How can a small helical protein hold a surface where exposed aromatic rings and prolines lie among polar and charged side chains? It must cover the greasy parts without stranding the polar ones, which give up their water when a partner arrives. That was the problem posed by this site on vacuolar protein-sorting-associated protein 25 (Vps25) from Eumalacostraca. All the structures and binding effects described here came from computation, and only experiments could confirm them.

The target sequence was: MADFTWPWYYNFPPFFTLQTNSEVRRSQLESWCGLVLRWARHCNVTSIDVASCSSLPVFSNAEVGRALPPEGISVVLHELAKRGNLEWTDKSKTRGQVLWLSTGAWADQLYRWAQATSKVNTVCTLYELTQGDESTDQEFFGLSDDVVLKALRLLESQGKAEVIETPDGTGVKFLQS

The starting design, a 76-residue minibinder, was: MKKKKKLSEADILDELFESFQPKFKEFMKEMKAIKKSPKSSKDREEREKKMEKLIEKLDKDFDKEVEKFKRRRKRR

This is the structural model for those sequences.
């Protein structure tokens, strides 16, 4: 944990008790959601399992003897989902993919990657983007096809990409703009 | 970018924390003293109980601070 910078409220015990006042609670949840996203991005934690997440450092601070209880964790995870920062991968809502970037920010990363790797004006598969050897160091590596497709459709609406669907799979042609 | 004159939702916790600083500083001082006590098995149980009581007191004091904040601001 030496290189993650914890905010002041992580060391403030009342932060771990969800408030009942609506204005304070909204502020508290904004801070919790931001903390979870920054921590997850820093540690490259792309998936949260509700059954095992209460032991994660983001939810438990032994130095002040506090942990966000399961009810509070559920509130935070559902707020992240409501904001588009978490996508449940099962109907029971026991596992979620953490989305620390917006669809537009994912789109920007994909386009910059295509430029940096000379893929503009070539066709790439979704597999090459999310699981390919040339994308292993990118934050979009391992994203679900649905998340990546939304970002590619955004690029398409901007004239920066052309999505290509075939019976064998989905690809994208990044365009010079 | 948020305007400097108006509190955002993120700024509410900062404002509450600033007004709560004297009690939080006392809490930190007492917590450090408890953590420096000897760590025998009997003293550990007593130390943990003291820490829990101190944290509960801090939570209640913070609830009072939130109520003061609520009275100063209009609610929607």
């Amino acid at each position: 944990m030496a290189d993650f910078t914890w905010p002041w409220y992580y060391n403030f015990p009342p932060f771990f008790t969800l408030q009942t006042n609506s204005e304070v609670r909204r502020s508290q949840l904004e801070s919790w959601c931001g903390l979870v996203l920054r921590w997850a991005r820093h540690c490259n934690v792309t998936s949260i399992d509700v059954a095992s997440c209460s032991s994660l450092p983001v939810f438990s601070n032994a130095e002040v003897g506090r942990a966000l209880p399961p009810e509070g964790i559920s509130v935070v995870l559902h707020e992240l989902a409501k904001r588009g920062n978490l996508e449940w991968t099962d109907k029971s809502k026991t596992r979620g993919q953490v989305l620390w970037l917006s669809t537009g920010a994912w789109a920007d990363q994909l386009y910059r990657w295509a430029q940096a790797t000379s893929k503009v004006n070539t066709v790439c598969t979704l597999y090459e983007l999310t699981q390919g050897d040339e994308s292993t160091d990118q934050e979009f590596f391992g994203l679900s096809d649905d998340v990546v497709l939304k970002a590619l459709r955004l690029l398409e609406s901007q004239g920066k990409a052309e999505v290509i669907e075939t019976p064998d799979g989905t690809g994208v042609k990044f365009l010079q703009s | 970018m948020k305007k400097k004159k108006k509190l955002s939702e993120a700024d509410i916790l900062d404002e509450l924390f600033e007004s709560f600083q004297p009690k939080f500083k006392e809490f930190m001082k007492e917590m450090k003293a408890i953590k420096k006590s000897p760590k025998s098995s009997k003293d550990r149980e007593e130390r943990e109980k003291k820490m829990e009581k101190l944290i509960e007191k801090l939570d209640k004091d913070f609830d009072k601070e939130v109520e003061k904040f609520k009275r100063r601001r209009k609610r929607r």

The target offered a nonpolar stretch made of Trp8, Phe12, Pro13, Pro14 and Phe15, a helix carrying Glu23, Val24, Ser27 and Gln28, and a loop with Glu63, Val64 and Arg66. The binder lay across these with two helices. Each trial mutated the best design so far, which at first was the starting design.

## Trial 1: F62H

F62H was predicted to reduce binding relative to the starting design. The binder's Phe62, in helix 2, packed against the target's Phe12 and Pro14, and histidine reached the same residues. A list of neighbours can therefore stay the same while the fit worsens. Histidine's ring is smaller and more polar, and probably paid more to leave water for this nonpolar patch. Phe62 stayed.

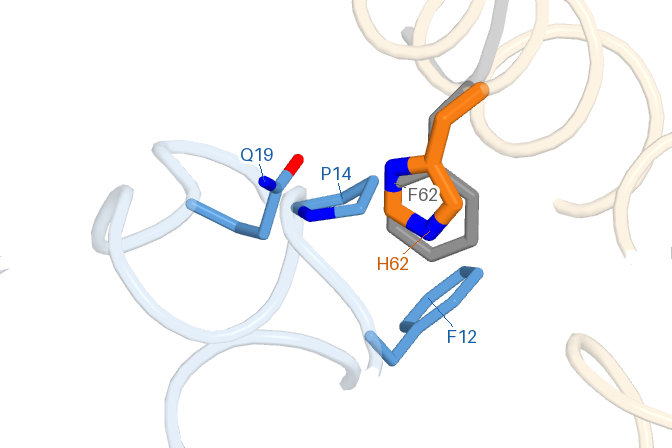
F62H beside the target's Phe12, Pro14 and Gln19, with the old side chain in gray, the new one in orange and target residues in blue. Dashes in these pictures mark polar contacts in a single prediction; only those that persist from model to model count as bonds in the text.

## Trial 2: L16F+D59Y

Following L16F+D59Y, the modelled complex showed severely impaired binding. Leu16 in binder helix 1 had rested on the target's Val24, and Asp59 in helix 2 had formed a salt bridge with the target's Arg66. The variant could not be placed reliably, so its contacts were unknown. Tyrosine removed a complementary charge and both mutations added bulk, but either could have been responsible. Neither was kept.

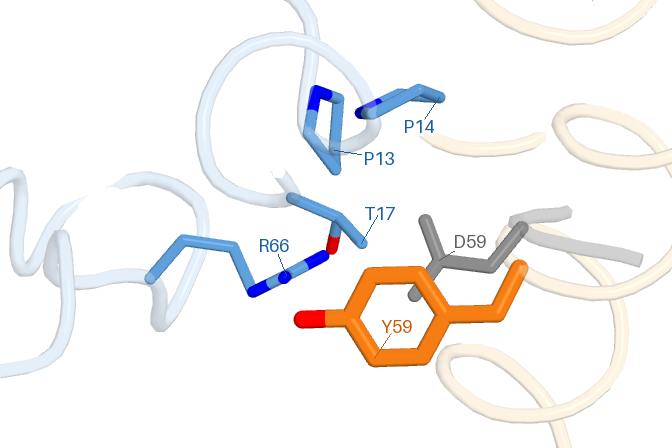
D59Y near the target's Pro13, Pro14, Thr17 and Arg66, with the variant laid onto the earlier design's pose.

## Trial 3: I55V+R73Q

The binder with I55V+R73Q was expected to bind about as avidly as the starting design. In helix 2, shortening Ile55 to valine preserved packing on the target's Pro13 and Arg66 but lost its Val64. Further along, Gln73 only grazed the target's Asn21 and Glu23, whereas Arg73 had made a salt bridge with Glu23. Exposed salt bridges often contribute little because water competes for both partners, which may explain the tolerance. The pair was not adopted.

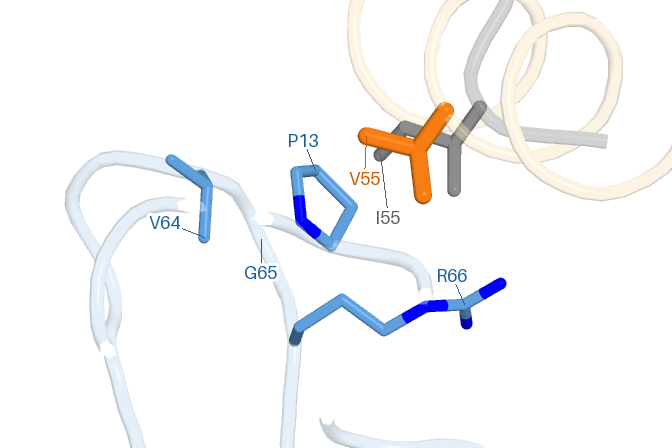
I55V with the target's Pro13, Val64, Gly65 and Arg66.

## Trial 4: F69H

F69H was computed to be unfavorable for binding. Phe69 in binder helix 2 had covered the target's Val24, but histidine found no lasting contact. The binder's Ile12 also lost its hold on Val24. This suggested that nonpolar residues from both helices enclosed the valine together, and that a polar ring loosened the group. Phe69 was retained.

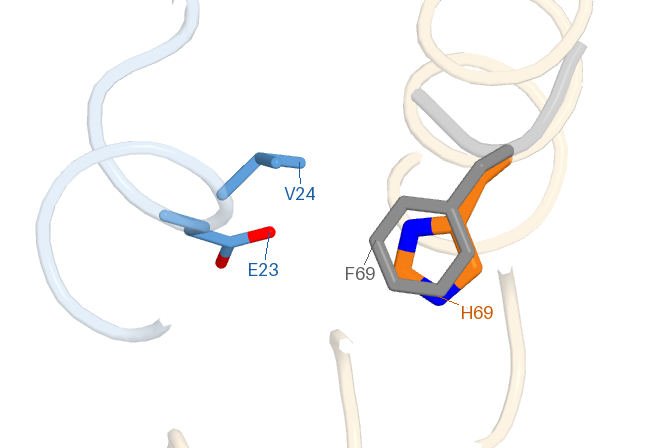
F69H beside the target's Glu23 and Val24.

## Trial 5: F17K+L58F

F17K+L58F was predicted to improve binding over the starting design. In helix 1, Phe17 had touched the target's Trp8 and Phe12, and lysine kept only Trp8, an aromatic surface against which its methylene chain could lie. In helix 2, Phe58 kept leucine's contacts with the target's Pro13 and Pro14 and added Phe12. Elsewhere, the binder's Glu9 lost its salt bridge to the target's Arg26.

Coverage of Phe12 thus passed from one position to another. Aromatic faces pack well against proline rings, making Phe58 a plausible contributor, although the mutations were not tested separately. This variant became the best design so far.

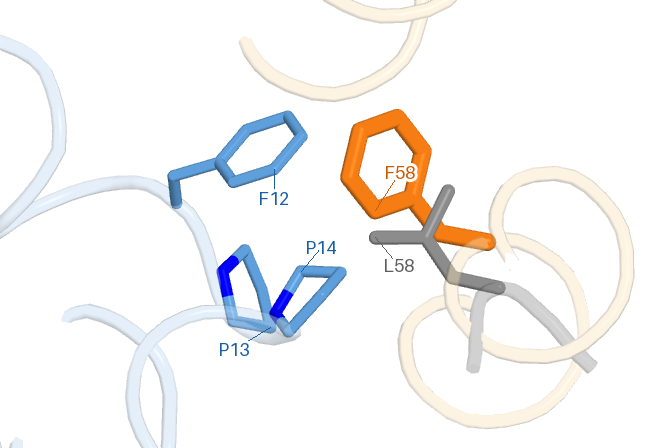
L58F against the target's Phe12, Pro13 and Pro14.

## Trial 6: E9K+F58L+R73Y

With E9K+F58L+R73Y, the complex showed impaired binding in the prediction. The binder's loop residue Glu9 had lain against the target's Arg26 and Glu30 and made a backbone hydrogen bond with its Ser27; lysine instead put a positive charge near Arg26. Leu58 no longer reached the target's Phe12, and Tyr73 gave up the salt bridge to its Glu23 without a stable replacement. Other contacts shifted too, with the binder's Ile55 leaving the target's Pro13. Repulsion and poorer packing could both have contributed, and all three mutations were dropped.

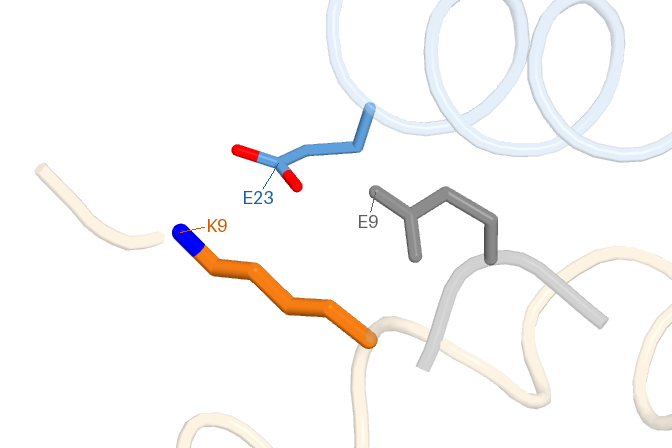
E9K with the target's Glu23, the old binder laid onto the new pose.

## Trial 7: F62L

The F62L binder was expected to bind far less avidly than the best design so far. With the binder's Phe62 ring gone from the target's Phe12 and Pro14, no dependable binding arrangement emerged. Leucine is thoroughly hydrophobic, so greasiness alone was evidently not enough. Together with the histidine result, this pointed to a need for a broad, flat, nonpolar face. Phe62 remained.

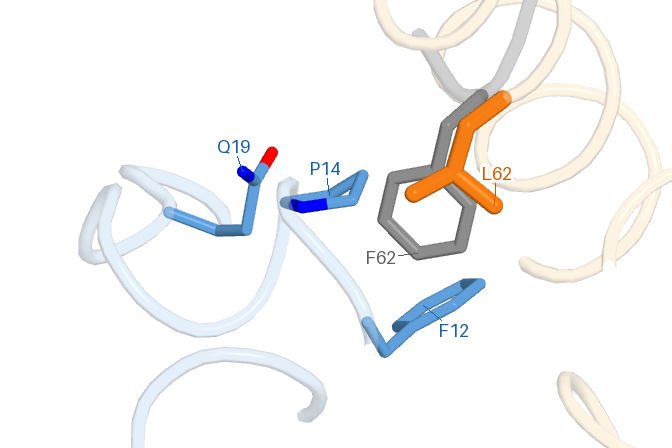
F62L near the target's Phe12, Pro14 and Gln19.

## Trial 8: L13M+F69Y

L13M+F69Y was unfavorable for predicted binding. In helix 1, Met13 kept leucine's packing and backbone hydrogen bond with the target's Ser27, and also touched its Trp8 and Gln28. The binder's Tyr69 sat on the target's Val24 as phenylalanine had. These contacts did not explain the decline. Methionine's flexibility or tyrosine's hydroxyl may have carried a cost, and the pair was discarded.

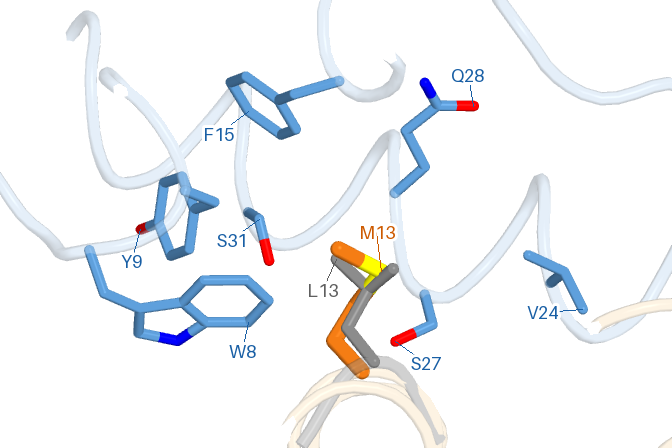
L13M among the target's Trp8, Tyr9, Phe15, Val24, Ser27, Gln28 and Ser31.

## Trial 9: E9A+L16F+R73P

The modelled effect of E9A+L16F+R73P was to reduce binding. The binder's Ala9 only brushed the target's Ser27, Phe16 still met its Val24, and Pro73 could not replace the salt bridge to its Glu23. The binder's Ile12 also slipped off Val24, and Leu13 lost its backbone hydrogen bond to Ser27. Phe16 may have crowded its neighbours, and proline, lacking an amide hydrogen, may have disturbed the end of helix 2. None of the three was carried forward.

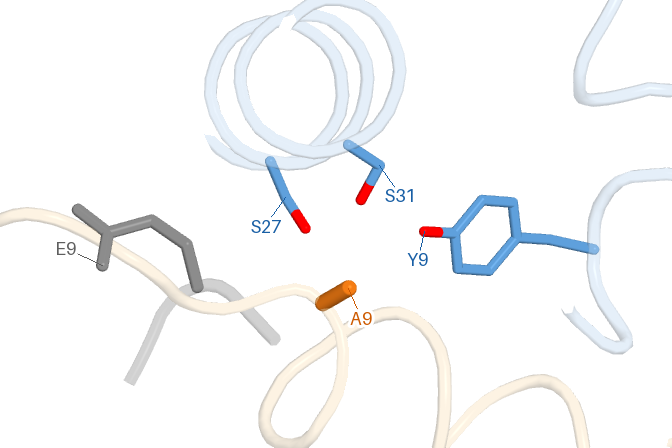
E9A with the target's Tyr9, Ser27 and Ser31, the old binder laid onto the new pose.

## Trial 10: V66D

Following V66D, computed binding was greatly impaired. Val66 in binder helix 2 had made a modest contact with the target's Asn21, yet the aspartate variant had no trustworthy placement. Position 66 lies about a helical turn from both Phe62 and Phe69, so the mutation probably put a charge into the binder's nonpolar face, where it would be poorly solvated. Val66 was kept.

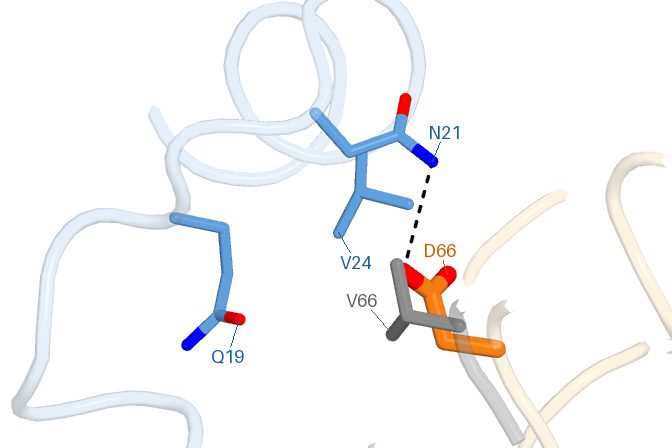
V66D near the target's Gln19, Asn21 and Val24.

## Trial 11: F20M

The F20M binder was predicted to bind more avidly than the best design so far. Phe20 in helix 1 had packed on the target's Phe12, which methionine hardly reached. However, the binder's Leu13 gained contact with the target's Gln28, and Phe62 with its Gln19. A slimmer, flexible side chain may have let the surrounding interface settle more closely. This variant became the best design so far.

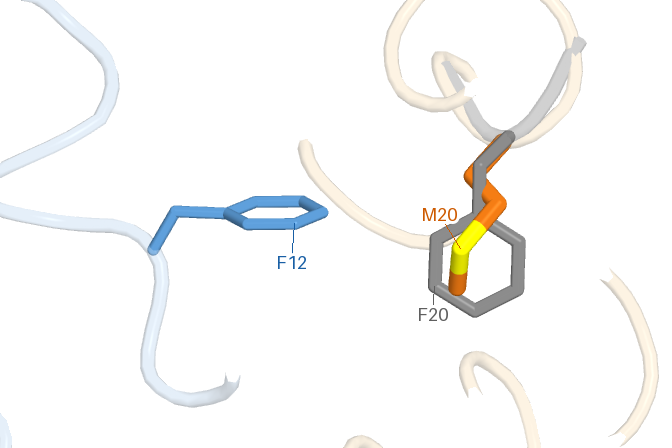
F20M beside the target's Phe12.

## Trial 12: E52Q+F62V

E52Q+F62V was highly unfavorable for binding in the model. In binder helix 2, it removed both the charge that paired Glu52 with the target's Arg66 and the ring that covered its Phe12, Pro14 and Gln19. The resulting position of the binder was uncertain. The earlier substitutions at 62 made the small valine the likelier cause, though the glutamine's share was unknown. Both were rejected.

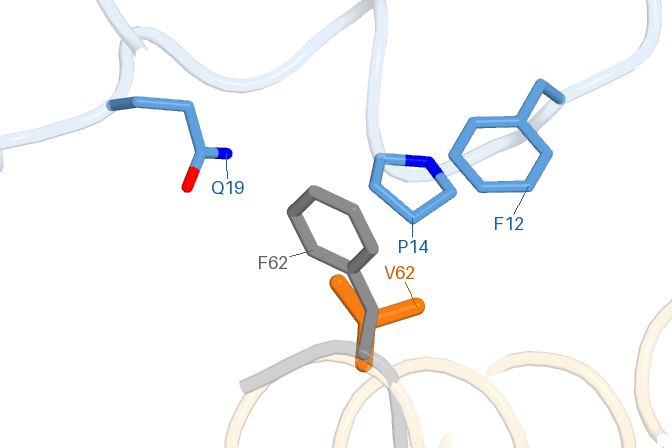
F62V near the target's Phe12, Pro14 and Gln19, with the variant laid onto the earlier design's pose.

## Trial 13: F62H

In this later background, F62H was predicted to reduce binding sharply. The binder's His62 still touched the target's Phe12 and Pro14 but missed Gln19. Although the binder's Met20 now packed on Phe12, Leu13 lost the target's Gln28 and Glu52 lost its salt bridge to Arg66. The penalty exceeded that in trial 1, perhaps because the contacts gained with Met20 depended on Phe62, which again stayed.

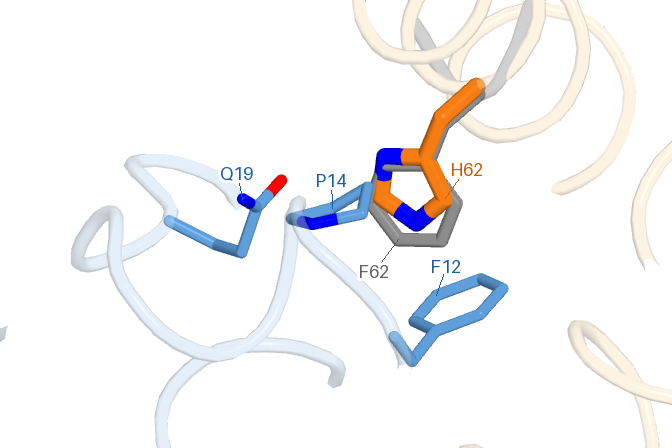
F62H with the target's Phe12, Pro14 and Gln19.

## Trial 14: I12V+F24W+D59E

Following I12V+F24W+D59E, the computed complex showed improved binding. In helix 1, Val12 kept the target's Glu23 and Val24 while releasing Ser27, and Trp24 brought a larger ring to the same target residues that phenylalanine had touched, Asn11 and Phe12. In helix 2, Glu59 preserved the salt bridge to the target's Arg66 and added packing on its Pro13 and Pro14. Glutamate's extra methylene plausibly let it serve both purposes, but no mutation could be credited alone. All three entered the best design so far.

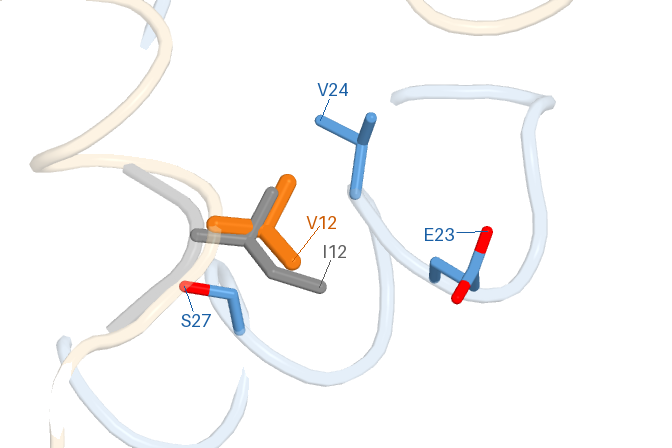
I12V beside the target's Glu23, Val24 and Ser27.

## Trial 15: D11E+F58R

The binder with D11E+F58R was expected to bind much less avidly than the best design so far. Its loop residue Asp11 had only skimmed the target's Ser27, and glutamate made no persistent contact. Arg58 scarcely met the target's Pro14, where phenylalanine had covered Phe12 and both prolines. The binder's Glu59 also left Pro13, while Glu9 moved against the target's Arg26 and Ser27, close to the like-charged Glu30. Exchanging a ring for a charge over the nonpolar patch was the more likely cause. Neither mutation was kept.

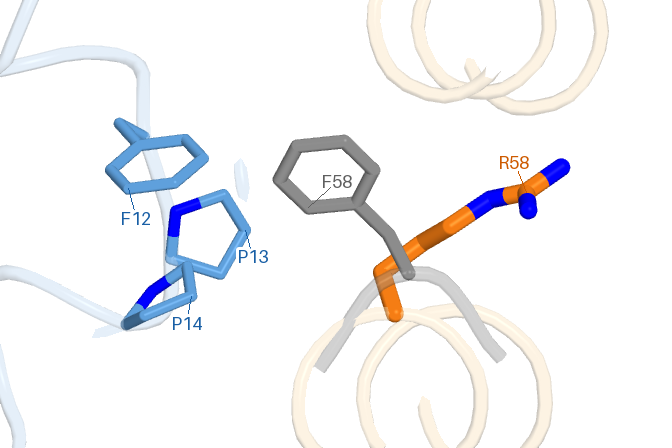
F58R near the target's Phe12, Pro13 and Pro14.

## Trial 16: S8T

S8T was essentially neutral for predicted binding. Neither serine nor threonine at this binder loop position engaged the target consistently, so the added methyl group presumably had nothing to pack against. Ser8 stayed.

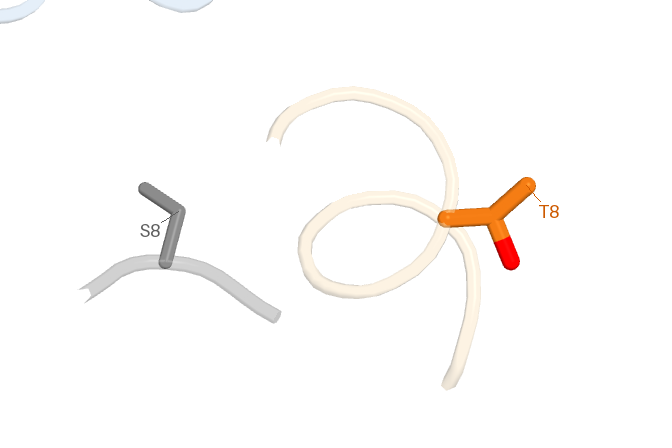
S8T, with the old binder laid onto the new pose and no target residue close enough to be drawn.

## Trial 17: E9A

E9A did essentially nothing to modelled binding. In the best design so far, the binder's Glu9 had no regular partner. Alanine touched the target's Ser27 and Glu30 and made a backbone hydrogen bond with Ser27, but these peripheral contacts apparently added little. The result also hinted that the other mutations had caused the loss in trial 9, although the background had changed. E9A was not adopted.

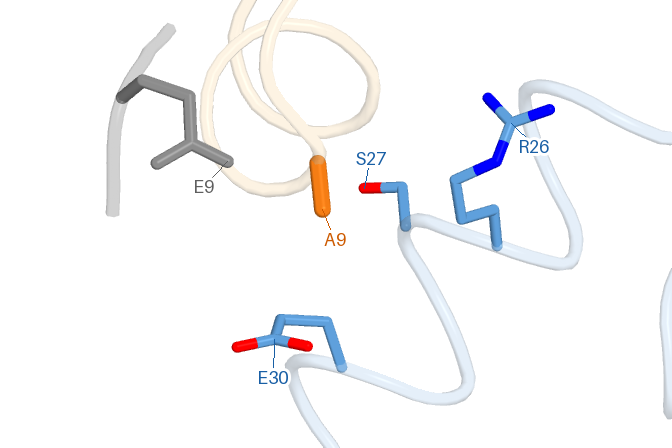
E9A with the target's Arg26, Ser27 and Glu30, the old binder laid onto the new pose.

## Trial 18: E9A+R47V+K70A

After E9A+R47V+K70A, predicted binding was about unchanged. The binder's Ala9 behaved as before. In helix 2, position 47 stayed clear of the target with either side chain, and Ala70 largely gave up lysine's contact with the target's Asn21. Other contacts were traded: for example, the binder's Trp24 gained packing on the target's Trp8, while Asp14 lost its hydrogen bond to that residue. Gains and losses may have balanced, and the mutations were not kept.

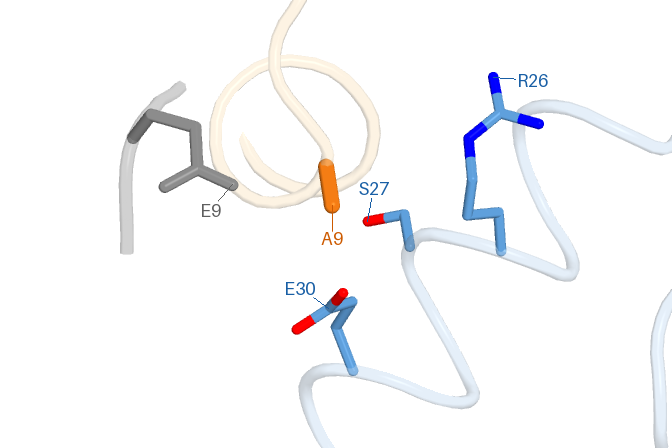
E9A, from the triple variant, near the target's Arg26, Ser27 and Glu30, with the old binder laid onto the new pose.

## What the target wanted

The best design overall came from trial 14 and carried I12V+F17K+F20M+F24W+L58F+D59E. It was predicted to bind far better than the starting design, with a confidently modelled interface.

Its sequence was: MKKKKKLSEADVLDELKESMQPKWKEFMKEMKAIKKSPKSSKDREEREKKMEKLIEKFEKDFDKEVEKFKRRRKRR

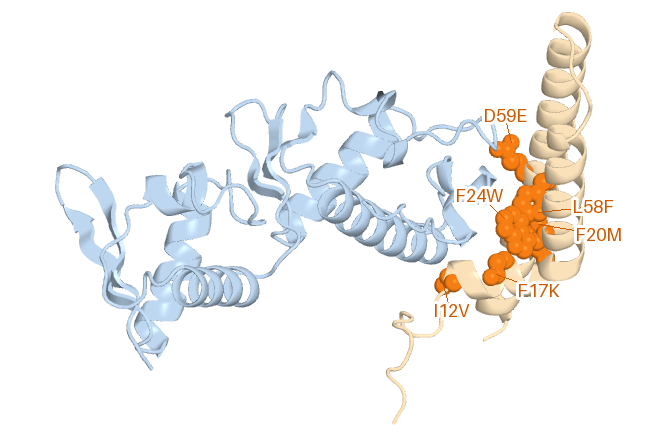
The whole final complex, with the target in pale blue, the binder in pale orange and the side chains that differ from the start as orange spheres.

Above all, the predictions favored broad nonpolar rings over the target's Phe12, Pro13 and Pro14. Binder position 62 needed phenylalanine among the residues tried, and Phe58 was supported too, though only by combined mutations. Trp24, Phe27 and Ile55 completed this cover, while position 20 did better with flexible methionine than with another ring.

Around the target's Val24, the favored design used Val12, Leu16 and Phe69, with nonpolar Val66 nearby in helix 2. The binder's Leu13, Asp14 and Lys17 engaged the target's Trp8. Complementary charges bordered these patches: the binder's Glu52 and Glu59 faced the target's Arg66, Lys35 faced its Glu63, and Arg73 faced its Glu23, although that last pairing seemed dispensable.

The predictions argued against smaller or more polar side chains at binder position 62, histidine at 69, aspartate at 66 and probably arginine at 58. Conservative changes at 8, or alanine at 9, offered little either way.